# Fitting an antibody to the loops of MazF

How can an antibody grip a surface that mixes positive charges, exposed backbone and small nonpolar patches? Each calls for different chemistry, and any polar group buried without a partner carries a cost. That is the problem posed by this site on a MazF toxin (transcriptional modulator of MazE) from Hyphomicrobiales.

Target sequence: MKRGDVVIVALPGDYGKARPAVVLQNDRLAGKLDSSVIALLTTFDEGARVLRVAVEPTKENGLAKTSRVMVDKLYSLPRHRMREAIGHLDTETMLNVDRALMMLLALDPLRVNDRSSPSEGDTP

Starting antibody Fv: VH: QVQLVQSGAEVKKPGASVKVSCKASGYTFTEDDMHWVRQAPGQGLEWMGYIIPEVGETKYAQNFQDRVTMTRDTSISTAYMELSRLRSDDTAVYYCARLGRDSRGSGFAYWGQGTTVTVSS VL: DIVMSQSPSSLSASVGDRVTITCKSSQSLYDDDISQNLLAWYQQKPGKSPKLLIYWASRRASGVPDRFSGSGSGTDFTLTISSLQPEDFATYYCQQSADGFTFGQGTKLEIK

Every structure and outcome here comes from computation, with nothing measured at the bench. Antibody residues are labelled heavy or light, and all others belong to the target. Numbering runs sequentially along each chain. Each candidate is built from and compared with the reference, the best design so far, which is initially the starting Fv.

## Heavy Y50F + light I34L

Heavy Y50 rests against target G13 and Y15 and hydrogen-bonds to the backbone from G13 to Y15, while light I34 grazes A18 and P20. Do these substitutions change the antibody's hold?

Yes, it is predicted to loosen, and no reliable pose emerges. Phenylalanine lacks the hydroxyl behind those hydrogen bonds, a plausible cause, though light I34L may contribute.

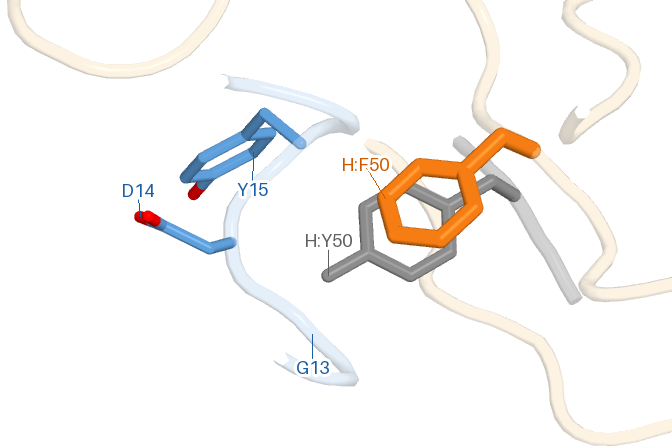
Heavy Y50F beside target G13, D14 and Y15, with the old side chain gray, the new one orange and target residues blue. Here and below, any dashes link polar atoms that lie close in one sampled model; the text counts only contacts that most of the models share.

## Light S35K + light G100R

Light S35 brushes target A64 and K65, and light G100 just reaches Y15. Suppose both become basic: is this a poorer binder?

Yes, a far poorer one in the prediction, with no settled placement. The lysine may repel K65, and the arginine may crowd Y15.

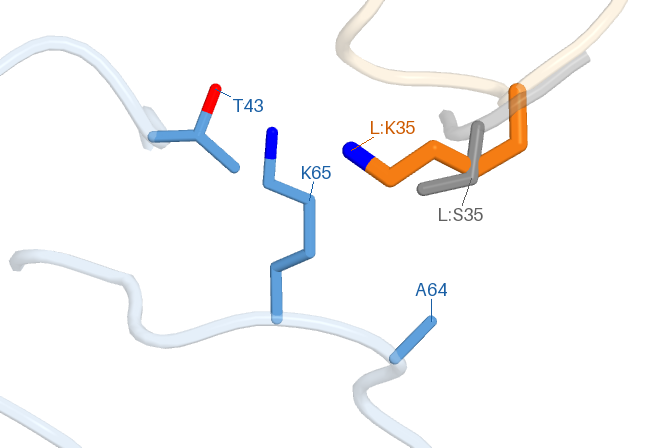
Light S35K near target T43, A64 and K65.

## Heavy I52D + light D32S

Heavy I52 lies against target P12, and light D32 forms a salt bridge with K65. Are these substitutions tolerated without loss of affinity?

No, predicted affinity falls sharply and the pose is uncertain. Placing a charge against nonpolar proline could be costly, as could removing the salt bridge.

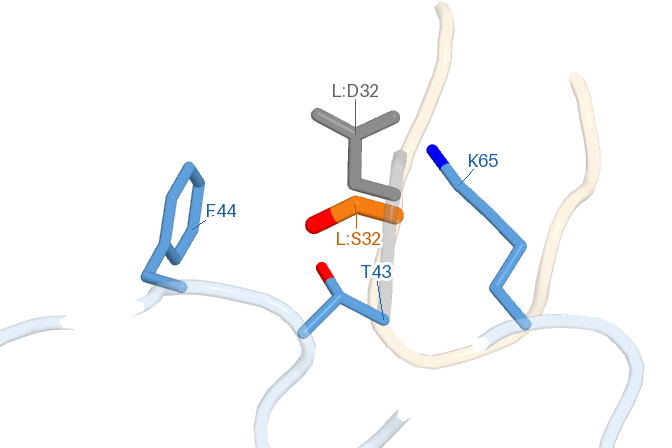
Light D32S, overlaid on the earlier pose, near target T43, F44 and K65.

## Heavy R104F + light D32S

Heavy R104, in CDR-H3, contacts target I8 and A18, bonds backbone to backbone with A18 and pairs with E84. Light D32 pairs with K65. Is replacing both enhancing, neutral or detrimental?

Enhancing, by prediction, and this candidate becomes the reference. The phenylalanine nestles among I8, V9, A18, R81, M82 and R83, while the serine hydrogen-bonds to T43. Heavy D32 and heavy D33 lose their salt bridges, though the latter gains a bond to the G13 backbone. Broader packing may outweigh the lost charge pairs, but neither substitution is tested alone. Light D32S evidently fits an improved design, which casts suspicion on heavy I52D in the previous candidate.

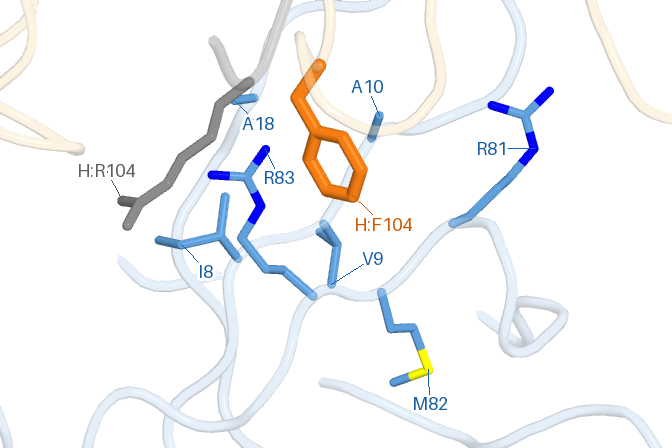
Heavy R104F among target I8, V9, A10, A18, R81, M82 and R83.

## Heavy I52W + light Y55W

Heavy I52 now covers target P12 and G13, and framework residue light Y55 skims R83. Would two tryptophans help or hurt?

They hurt the modelled interaction. Light W55 leans on R83, but heavy W52 keeps only P12, suggesting that a bulky ring fits this loop less closely.

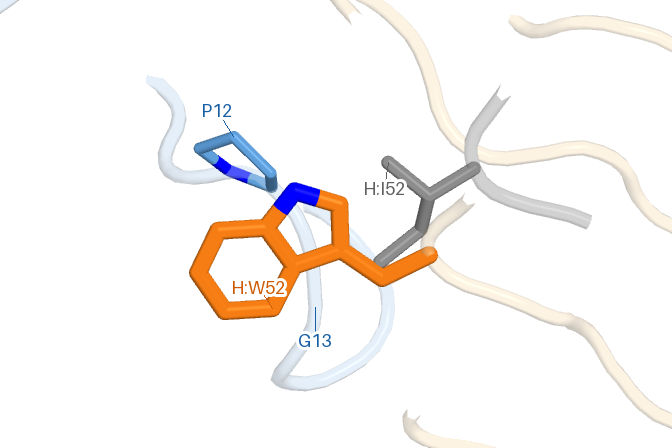
Heavy I52W beside target P12 and G13.

## Heavy E31Q + light F101S

Heavy E31 touches target H80 and bonds through its backbone to R81, while light F101 sits against Y15. What is the binding outcome?

A predicted reduction. The glutamine preserves both contacts, but the serine loses Y15, and heavy Y50 loses its bond to the Y15 backbone. Removing the aromatic ring is the likelier cause, even though heavy H35 and heavy L99 gain contact with Y15.

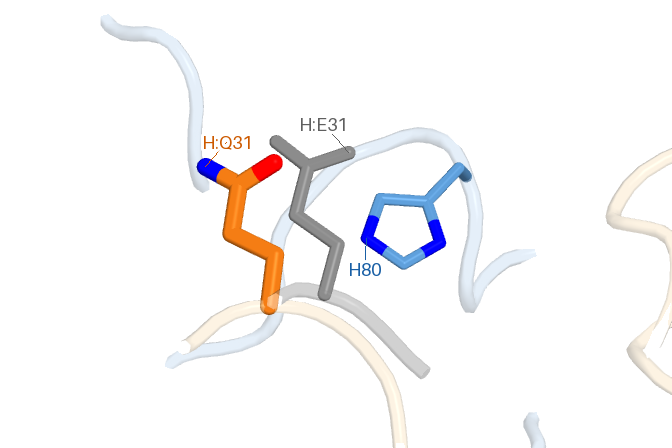
Heavy E31Q next to target H80.

## Heavy Y50F + heavy I52N

In CDR-H2, heavy Y50 contacts target G13 and Y15 and bonds to the D14 and Y15 backbone, while heavy I52 covers P12 and G13. With both swapped, does the antibody hold on differently?

Yes, its computed hold is much weaker. The phenylalanine retains only Y15 packing, and the asparagine makes no lasting contact. This loop seems to favor a hydroxyl for its backbone and a compact nonpolar partner for its proline.

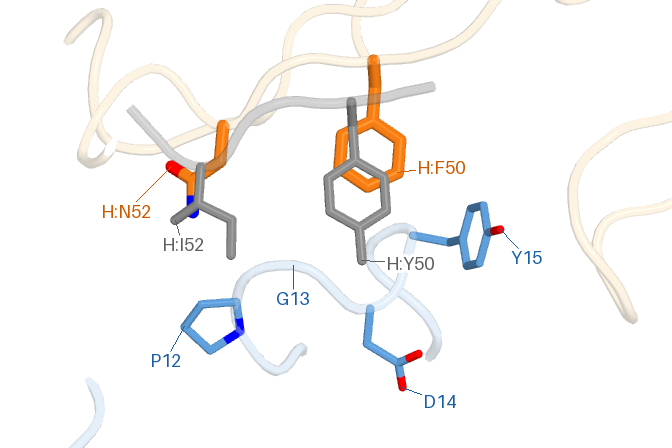
Heavy Y50F + heavy I52N along target P12, G13, D14 and Y15.

## Heavy D102Q + light Y55Q

Heavy D102 bonds through its backbone to target R83, which light Y55 only skims. If both become glutamine, is the binder poorer?

No, it is predicted to be about as good, and the reference stays. Neither glutamine keeps a steady contact, so the original contacts probably add little.

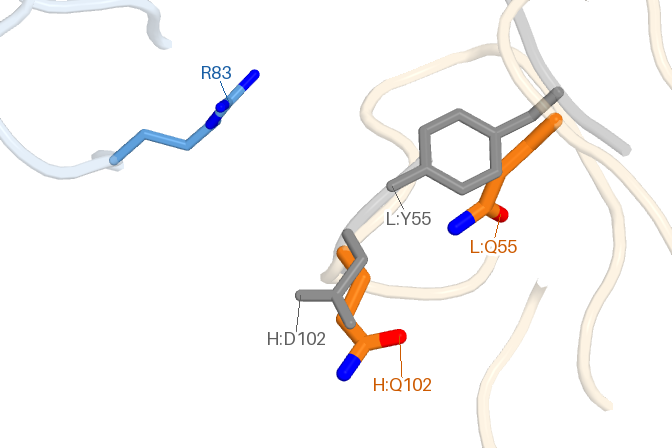
Heavy D102Q + light Y55Q around target R83.

## Heavy L99H + light W56F

Heavy L99 grazes target Y15 and G16, and light W56 grazes A18. Does affinity survive these substitutions intact?

No, computed affinity drops. The histidine keeps the faint contacts, the phenylalanine loses A18, and polar bonds rearrange around R81 and R83. These mixed changes offer no clear explanation.

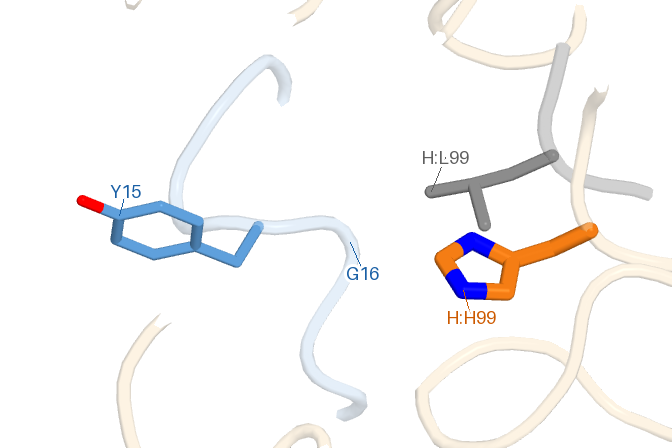
Heavy L99H near target Y15 and G16.

## Heavy E31N + heavy I52H

Heavy E31 engages target H80 and R81, and heavy I52 meets P12 and G13. Is this pair enhancing, neutral or detrimental?

Strongly detrimental in the prediction, leaving no trustworthy pose. Aspartate, tryptophan, asparagine and histidine at heavy 52 all accompany losses, suggesting that isoleucine's shape and nonpolar character both matter, although each comes with a second substitution.

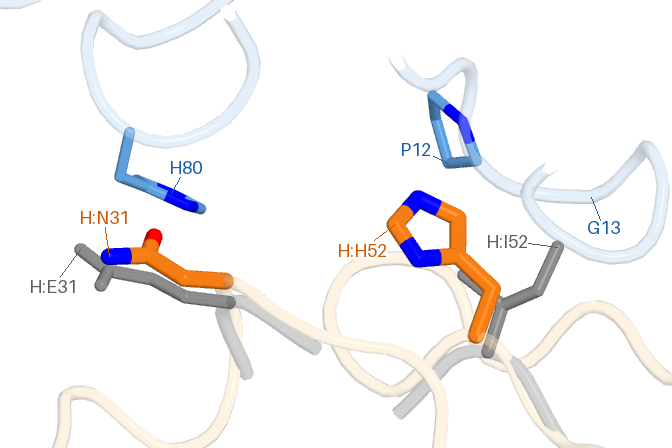
Heavy E31N + heavy I52H with target P12, G13 and H80.

## Heavy E31H + heavy D33H

In CDR-H1, heavy E31 meets target H80 and R81, and heavy D33 bonds to the G13 backbone. Would histidines help or hurt?

They hurt predicted binding badly, and the pose is unresolved. Removing two acids near a basic patch may weaken attraction, and a ring may fit poorly beside G13.

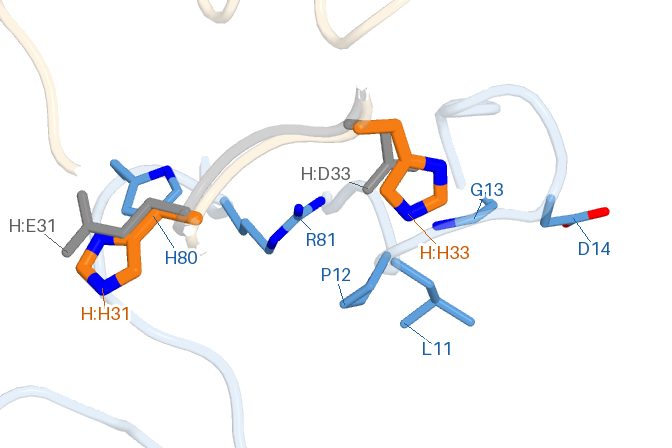
Heavy E31H + heavy D33H, overlaid on the earlier pose, near target L11 to D14, H80 and R81.

## Heavy R101Q + light D31F

Heavy R101 rests on target H80, while light D31 scarcely reaches A18. What happens to binding?

No meaningful shift is predicted, so the reference stands. The glutamine keeps H80, the phenylalanine meets K17, and heavy D32 pairs with R81. Added contacts need not bring a net gain.

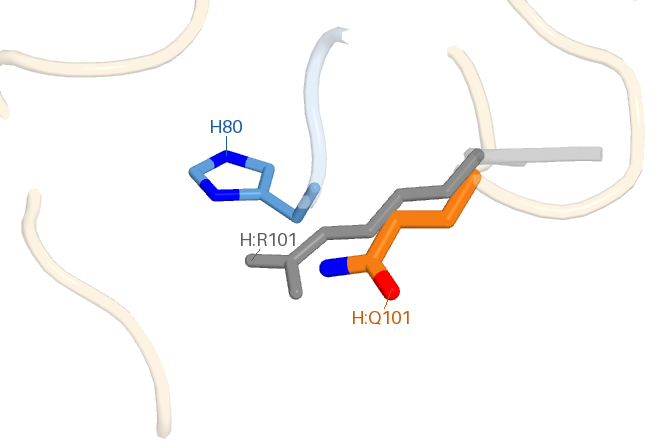
Heavy R101Q beside target H80.

## Light Q36K + light L38Y

In CDR-L1, light Q36 has no stable target contact and light L38 brushes K17. Does swapping them alter the hold?

Yes, the modelled hold improves, and both substitutions enter the reference. The tyrosine lies along K17 and hydrogen-bonds to the A18 backbone, while the lysine finds no regular partner. Elsewhere, heavy D33 regains its bridge to R81 and heavy Y50 loses its Y15 backbone bond. The tyrosine is the likelier contributor, but its effect is not isolated.

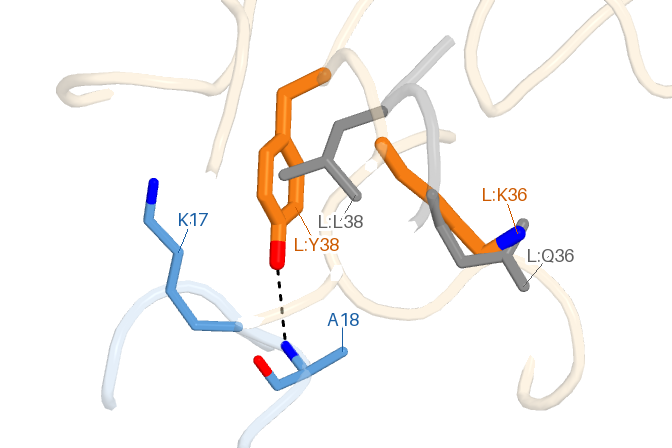
Light Q36K + light L38Y with target K17 and A18.

## Heavy E31T + light D33Y

Heavy E31 touches target H80. Light D33 sits against P20 and T42 and hydrogen-bonds to T42 and T43, including the T43 backbone. Suppose both are replaced: is the binder poorer?

Yes, it is expected to be. The threonine trades H80 contact for a backbone bond to R81. The tyrosine contacts P20 and T43 and bonds to S67, which may not repay the aspartate's lost hydrogen bonds.

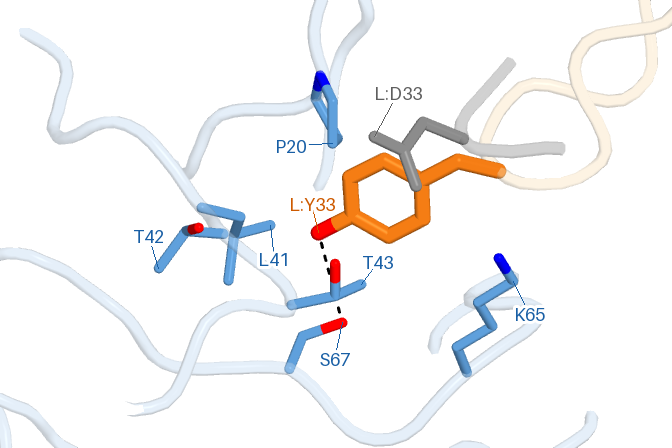
Light D33Y, with the old binder overlaid on the new pose, near target P20, L41, T42, T43, K65 and S67.

## Heavy E31D + light S35D

Heavy E31 rests on target H80, and light S35 just reaches A64. Are two aspartates tolerated without loss of affinity?

Yes, and predicted affinity even improves, making this the reference. Heavy D31 adds a hydrogen bond to H80 and a backbone bond to R81, although heavy D33 loses its salt bridge. Light D35 settles against A64, while light Y30 and light S32 meet K65. The shorter acid may align better with H80, and extra negative charge may suit the K65 region; their shares are unknown.

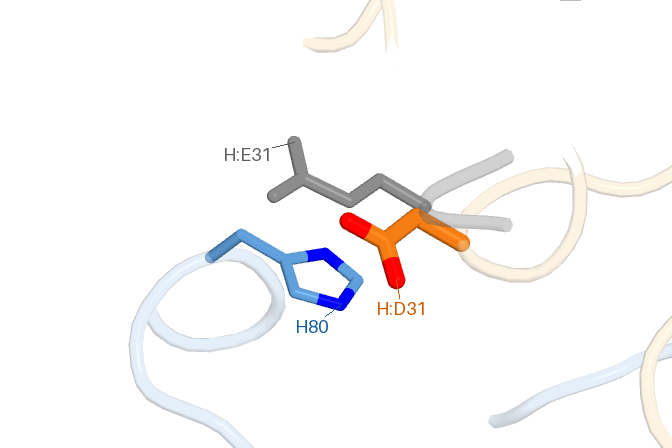
Heavy E31D next to target H80.

## Heavy K59V + light G100W

Heavy K59 lies against target Y15, which light G100 lightly touches. Is this change enhancing, neutral or detrimental?

Severely detrimental to computed affinity, with no dependable pose. Both arginine and tryptophan at light 100 accompany large losses, hinting at limited room, though shortening heavy K59 may also strip packing from Y15.

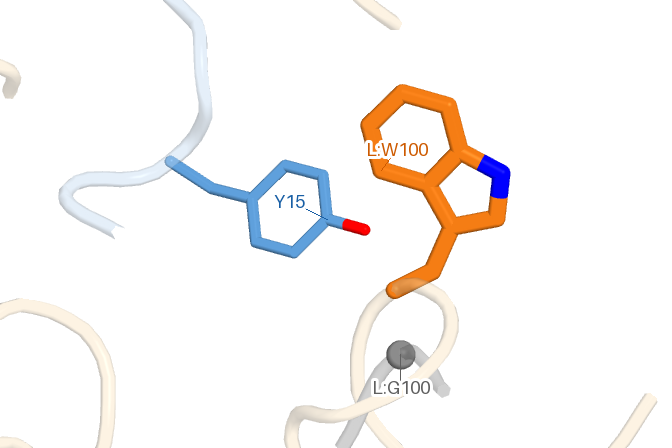
Light G100W beside target Y15.

## What does this target want from a binder?

The best design carries heavy E31D + heavy R104F + light D32S + light S35D + light Q36K + light L38Y and is predicted to bind far better than the start, with a confidently modelled interface.

Its sequence: VH: QVQLVQSGAEVKKPGASVKVSCKASGYTFTDDDMHWVRQAPGQGLEWMGYIIPEVGETKYAQNFQDRVTMTRDTSISTAYMELSRLRSDDTAVYYCARLGRDSFGSGFAYWGQGTTVTVSS VL: DIVMSQSPSSLSASVGDRVTITCKSSQSLYDSDIDKNYLAWYQQKPGKSPKLLIYWASRRASGVPDRFSGSGSGTDFTLTISSLQPEDFATYYCQQSADGFTFGQGTKLEIK

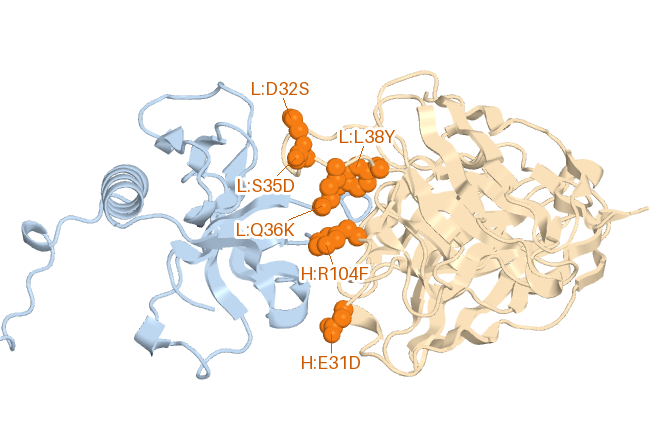
The final complex, with the target pale blue, the binder pale orange and side chains that differ from the start as orange spheres.

Because substitutions come in pairs, preferences at single positions remain inferences. Along the target loop from P12 to Y15, the predictions favor compact, nonpolar heavy I52, backbone hydrogen bonds from heavy Y50 and heavy D33, and an enclosure for Y15 formed by heavy W47, heavy Y50, heavy K59 and light F101.

They also favor an aromatic ring at heavy 104 against I8, A10, A18 and R83, and a tyrosine at light 38 spanning K17 and the A18 backbone. Short acids suit heavy 31 by H80, light 33 by T42 and T43, and light 35 by A64, while serine at light 32 offers T43 another hydrogen bond.

Heavy 101 and heavy 102 appear more forgiving. The predictions argue against polar or bulky residues at heavy 52, large ones at light 100, added positive charge near K65, and removing the heavy Y50 hydroxyl or the light F101 ring. Overall, they favor close packing and well-placed hydrogen bonds over preserving every salt bridge.